# Editing a minibinder against a bacterial DUF5678 protein

The target is a bacterial DUF5678 domain-containing protein, possibly just one domain of it. The binder is a helical minibinder of 74 residues.

Target sequence: MVPQQKRKHSDFNWLNKNMHKLQNSYAGKVIAVVNKTVSAGKTALEAYNKSKKLFPFQEPLMSAVPSKDCLLL

Starting binder: MSEAELRRFVNGQIGHLREEAEIASLPMVPNRYLQIKAMTKQVAAQSGLSSDALLRKVDSEYDEIAAEMRARNH

In silico complex, binder last:
Amino acid sequence: MVPQQKRKHSDFNWLNKNMHKLQNSYAGKVIAVVNKTVSAGKTALEAYNKSKKLFPFQEPLMSAVPSKDCLLL
Amino acid sequence: MSEAELRRFVNGQIGHLREEAEIASLPMVPNRYLQIKAMTKQVAAQSGLSSDALLRKVDSEYDEIAAEMRARNH
């Protein structure tokens, strides 16, 4: 049996649990997540750079935030 | 972004993908893989850097991750 998992997955779990809320604020943007802290930009580079200013020694979890209005079906 | 920083960006996203694969459902991991590729292309283009070698690395790492996931679920 694997010991209780460490908190290294917490940003991914947090992102998934909160994506619907993040869409309200960041639809159509890219976000960078470190320690549940979100940095956003129109591009991945912008979001990444903002995150590195706050957390220079960590690599953020990068994610696009889909727009709810981009459904074609 | 510099070439070295782009490599750190890509390696960081691969690391997150491996961690995600330990707990994620099957549909989530392919979607994350595609996002990583799209972001890598974008950042490289904005930085005037080639992404070809890094995208091949992402593809190779994803193939390993997907194979490991299938083996666990069988």

The target's site includes a helical patch around His9 and Phe12, another around Ala44, Leu45 and Tyr48, and a loop and strand running from Glu59 to Ala64. Below, residues belong to the binder unless marked as the target's.

Each mutant is built on and compared with the current lead, the best design so far. All structures and binding effects are computed estimates that only experiments could confirm.

## Q35L+Q46R

What is the expected effect of Q35L+Q46R on binding?

Result: Essentially none is predicted, so the starting design remains the current lead.

On helix 2, Gln35 hydrogen-bonds to target Ser63 and the backbone of target Ala64, whereas Leu35 only rests against that serine. Arg46 keeps Gln46's contact with target Thr43 but loses target Leu45. New packing between Arg32 and target Leu61 may compensate.

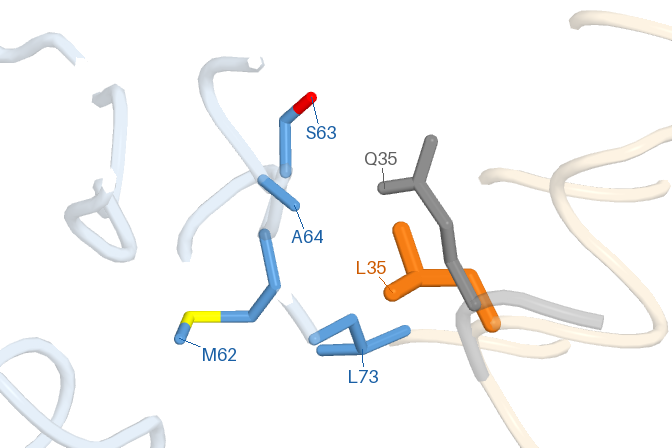
Q35L near target Met62, Ser63 and Ala64, with the old side chain gray, the new one orange and target residues blue. Dashes in these pictures mark polar contacts in a single prediction; the description keeps to bonds found in a majority of the models.

## L6F+P27A

Would L6F+P27A be a step backward?

Result: No, a predicted step forward, and this mutant becomes the current lead.

Neither position touches the target steadily, before or after, so contacts don't explain the gain. Phe6 might improve helix 1's packing within the binder, or Ala27 might suit helix 2 better than proline.

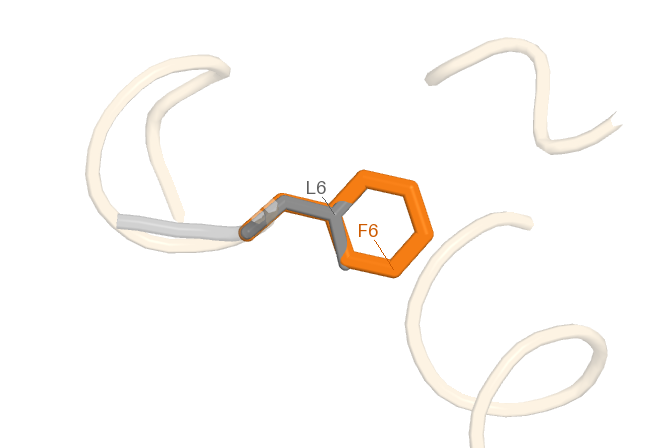
L6F, with no target residue near enough to draw.

## N11D+D52K

Tighter or looser binding after N11D+D52K?

Result: Neither, really, by prediction, and the edits are not kept.

Positions 11 on helix 1 and 52 on helix 3 make no lasting target contact in either form, which may be why changing their charges matters little.

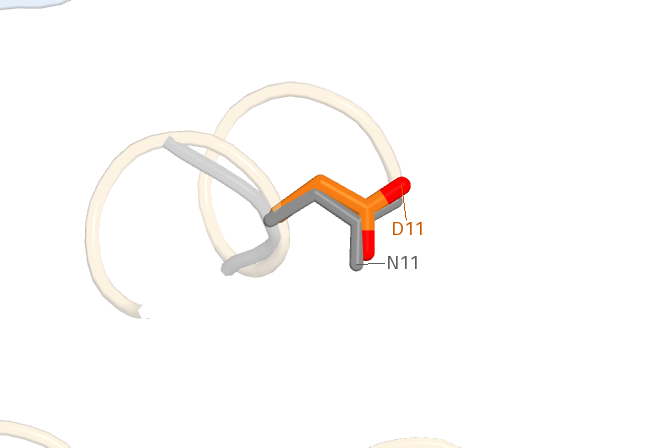
N11D, with no target residue within drawing range.

## Q13M+H16M

How should Q13M+H16M affect binding?

Result: It is expected to diminish binding greatly.

From helix 1, Gln13 and His16 hydrogen-bond to the target backbone between Glu59 and Met62. The methionines still lie against the strand but cannot replace those bonds, and Arg32 also loses its bond to target Met62 while gaining one to target Ser63. This exposed backbone probably needs polar partners.

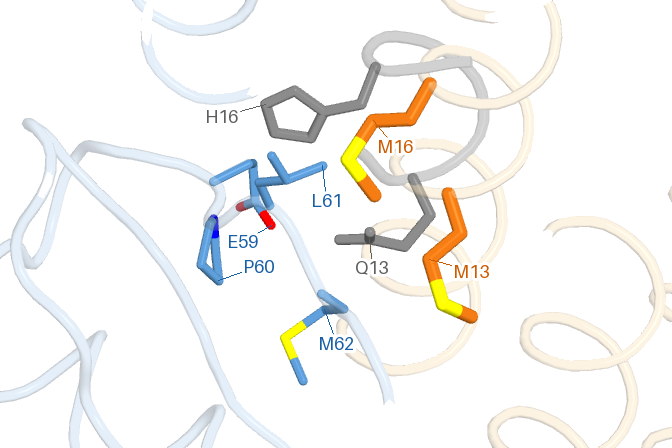
Q13M+H16M beside target Glu59, Pro60, Leu61 and Met62.

## R8H+E22Y

Would R8H+E22Y set the binder back?

Result: Yes, predicted binding worsens.

Both helix 1 positions are peripheral. Arg8 grazes target Glu59, and His8 grazes that residue and target Tyr48. Tyr22 gives up Glu22's faint touch on target Gln5. These small changes explain little, though Ala24 also slips off target Phe12.

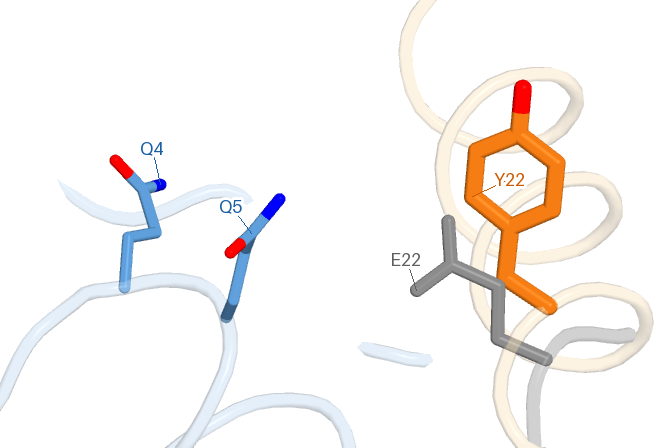
E22Y near target Gln4 and Gln5.

## F9E+M28E

Tighter or looser after F9E+M28E?

Result: Far looser, by prediction.

In the current lead, Phe9 on helix 1 nestles against target Tyr48 and Met62, while Met28 on helix 2 covers target Phe12. The mutant cannot be placed reliably, so its contacts are unknown. Burying carboxylates against these hydrophobic surfaces is probably costly.

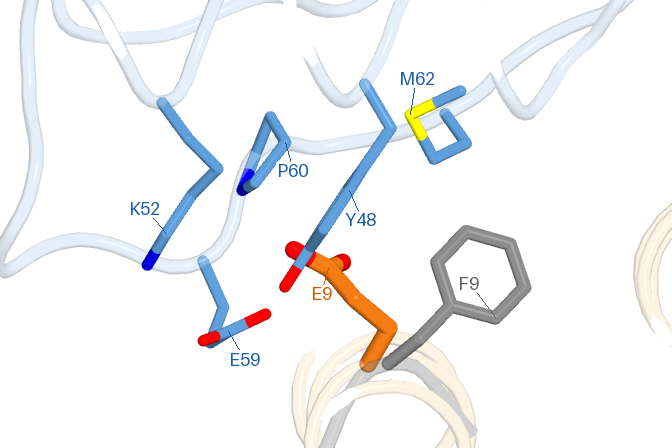
F9E, laid onto the current lead's pose, near target Tyr48, Lys52 and Met62.

## G12A+R32I

What should we expect from G12A+R32I?

Result: Much weaker predicted binding.

Ile32 on helix 2 trades arginine's hydrogen bond to the backbone of target Met62 for contact with target Phe12. Ala12 on helix 1 presses on target Glu59, which glycine only brushes, and His16 loses its bond there. Either edit could disturb the backbone recognition, and a new bond from Glu5 to target Tyr48 appears insufficient to compensate.

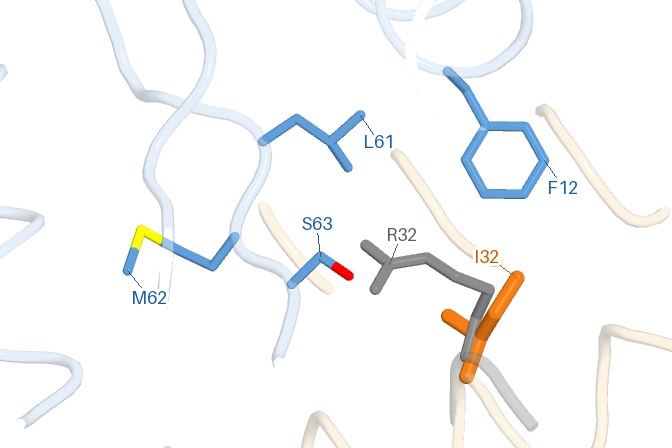
R32I among target Phe12, Leu61, Met62 and Ser63.

## E22D+R32S

Is E22D+R32S a step backward?

Result: Yes, modelled binding worsens.

Ser32 seems too short to reach the backbone of target Met62 as arginine does, and Asp22 loses a glancing contact with target Gln5. Elsewhere, Ala24 stops packing against target Phe12, and Gln42 against target Thr43.

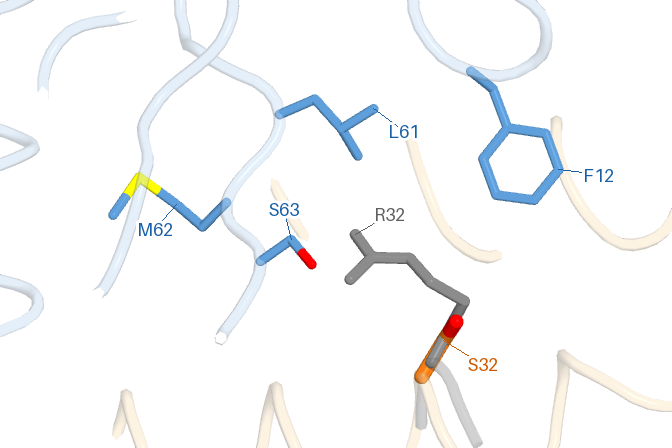
R32S with target Phe12, Leu61, Met62 and Ser63.

## M1R+E22T

Does M1R+E22T tighten or loosen binding?

Result: It is predicted to loosen it greatly.

Met1, in the N-terminal loop, lies against target Leu45 and Tyr48, while Arg1 finds no stable partner. Thr22 merely swaps a faint touch on target Gln5 for one on target His9. Lost hydrophobic packing is the likelier cause, though neither edit is tested alone.

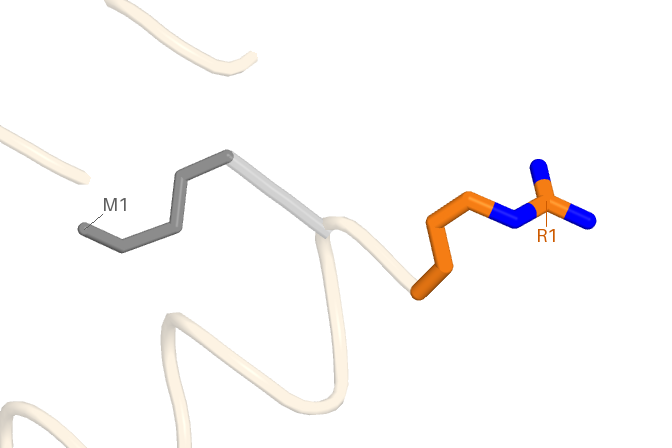
M1R, with the old binder laid onto the new pose and no target residue close enough to draw.

## F9E+A24V

What is the expected effect of F9E+A24V?

Result: A large loss in computed binding.

Phe9's contacts with target Tyr48 and Met62 are again at stake, along with the loop residue Ala24's contact with target Phe12. No trustworthy bound arrangement emerges. Both F9E mutants behave this way, casting suspicion on the glutamate.

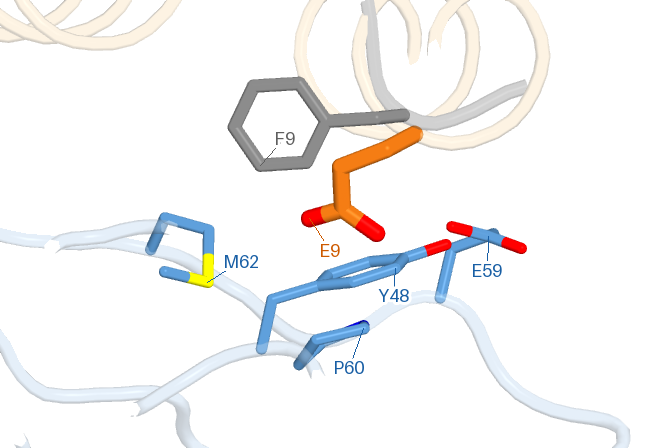
F9E, overlaid on the current lead's pose, with target Tyr48, Glu59, Pro60 and Met62.

## E19D+S25P

Would E19D+S25P be a step backward?

Result: No, modelled binding improves, and both edits join the current lead.

Glu19 on helix 1 has no steady contact in the L6F+P27A design. Asp19 meets target Lys8 and makes a backbone hydrogen bond to target His9, restoring contacts seen in the starting design. Glu22 also gains a salt bridge to target Lys8, so the shorter acid may help seat this end of the helix. Position 25 stays off the interface, although proline could stiffen its loop.

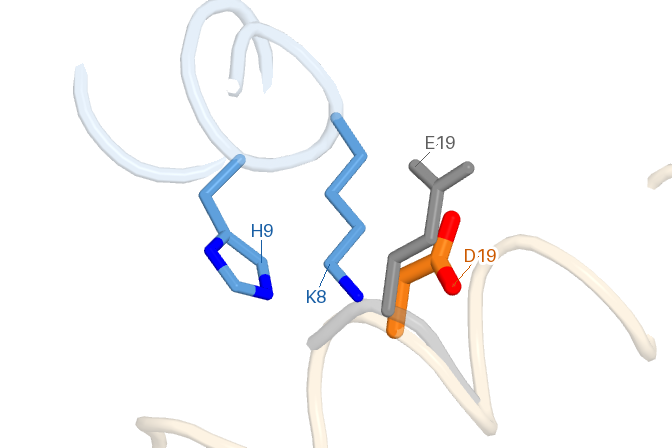
E19D beside target Lys8 and His9.

## F9R+E22D

Tighter or looser with F9R+E22D?

Result: Much looser, according to the prediction.

These edits alter both the ring that meets target Tyr48 and Met62 and the glutamate that engages target Lys8 and His9. The modelled placement is too uncertain to read new contacts, but positive charge seems no more welcome at position 9 than negative.

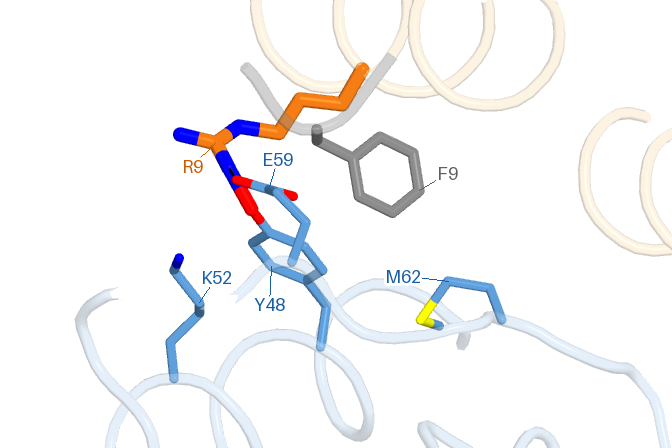
F9R near target Tyr48, Lys52, Glu59 and Met62.

## D19N+I23N

How is D19N+I23N expected to affect binding?

Result: It is expected to diminish it.

Asn19 loses Asp19's hold on target Lys8 and His9, only skimming target Ser10. Nearby on helix 1, Asn23 gives up isoleucine's packing against target His9 and Phe12 and just brushes target Asn13. Glu22 lets go of target His9 too. Losing either charge or hydrophobic surface could contribute.

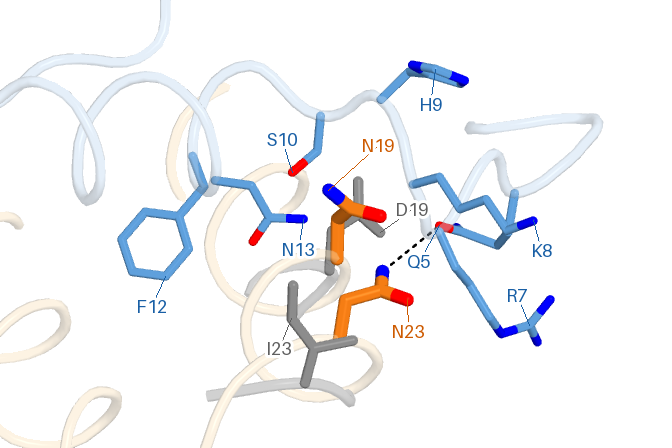
D19N+I23N with target Lys8, His9, Ser10, Phe12 and Asn13.

## F9A+R32V

Would F9A+R32V cost the binder ground?

Result: Yes, predicted binding worsens sharply.

Ala9 still reaches target Tyr48 but not target Met62, and Val32 cannot make arginine's bond to that methionine's backbone. The mutant thus loosens its hold on one target residue in two ways, a plausible reason for the drop.

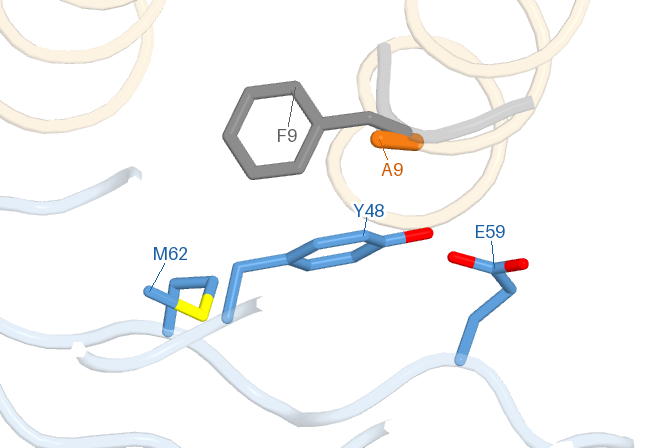
F9A beside target Tyr48, Glu59 and Met62.

## Q35Y+Q42L

Tighter or looser after Q35Y+Q42L?

Result: Far looser, as modelled.

Tyr35 preserves glutamine's bond to the backbone of target Ala64 and adds packing. Further along helix 2, Leu42 loses Gln42's contact with target Thr43 and its bond to the backbone of target Ala44, which Val43 also leaves. That points toward Q42L, though tyrosine's bulk could also shift the helix.

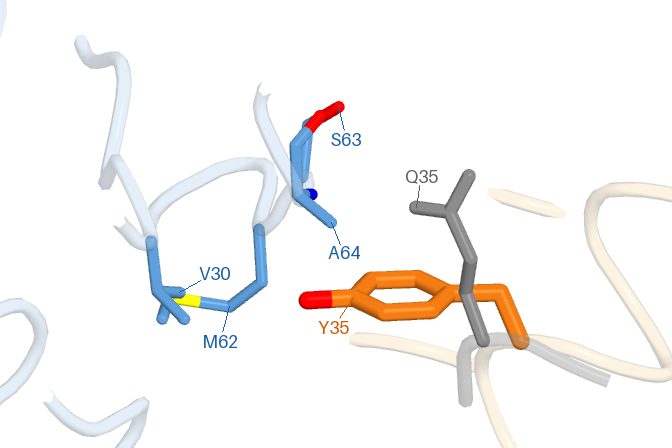
Q35Y among target Val30, Met62, Ser63 and Ala64.

## E20Y+R32K

What should E20Y+R32K do to binding?

Result: It is expected to weaken it greatly.

Tyr20 on helix 1 touches target Phe12 as glutamate does, and Lys32 retains the bond to target Met62's backbone, so their own contacts don't explain the outcome. Glu22 parts from target His9 and Ala24 from target Phe12, suggesting a disturbed fit nearby.

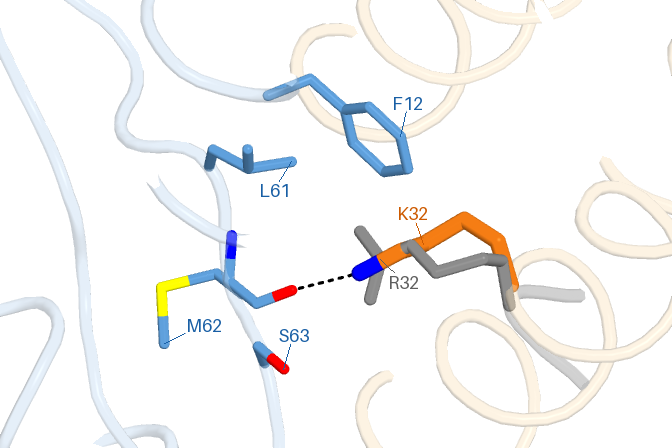
R32K near target Phe12, Leu61, Met62 and Ser63.

## F9M+D19R

Is F9M+D19R a step backward?

Result: Yes, computed binding worsens.

Met9 keeps contact with target Tyr48 but loses target Met62, suggesting that a flexible chain replaces the ring imperfectly. Arg19 retains aspartate's contacts with target Lys8 and His9, but its positive charge may repel that lysine.

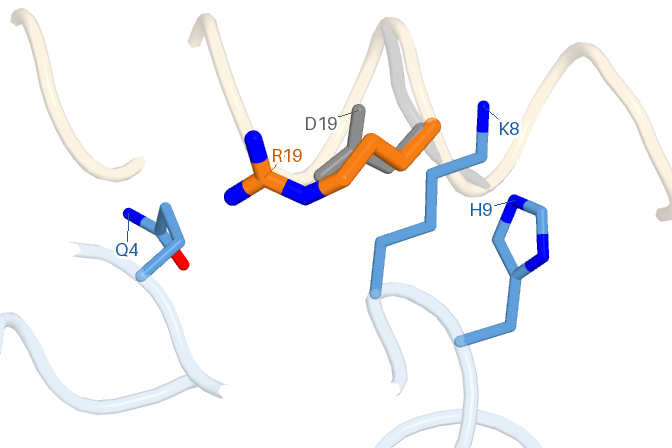
D19R with target Gln4, Lys8 and His9.

## The final design: L6F+E19D+S25P+P27A

The best design carries L6F+P27A and E19D+S25P. It is predicted to bind far better than the start, with a confidently modelled interface.

Final binder: MSEAEFRRFVNGQIGHLRDEAEIAPLAMVPNRYLQIKAMTKQVAAQSGLSSDALLRKVDSEYDEIAAEMRARNH

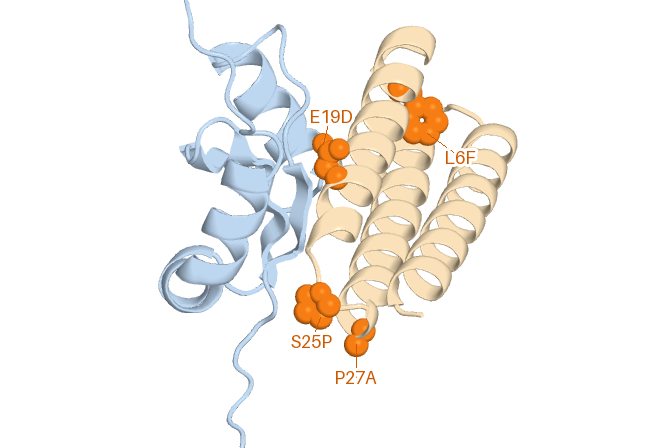
The whole final complex, with the target pale blue, the binder pale orange and the side chains of L6F+E19D+S25P+P27A as orange spheres.

## What this target wants

The predictions favor hydrophobic cover on both helical patches: Met1 against target Leu45 and Tyr48, an aromatic Phe9 spanning target Tyr48 and Met62, and Ile23 and Met28 around target Phe12.

They also favor polar side chains that reach the target's backbone, with Gln13, His16 and Arg32 along target Glu59 to Met62 and Gln42 at target Ala44. Near target Lys8 and His9, the preferred combination is acidic, Asp19 with Glu22.

Because edits come in pairs, individual roles remain inferences. Still, the predictions argue against charge at positions 1 and 9, shrinking Phe9, replacing Arg32, or exchanging the hydrogen-bonding side chains at 13, 16 and 42 for hydrophobic ones.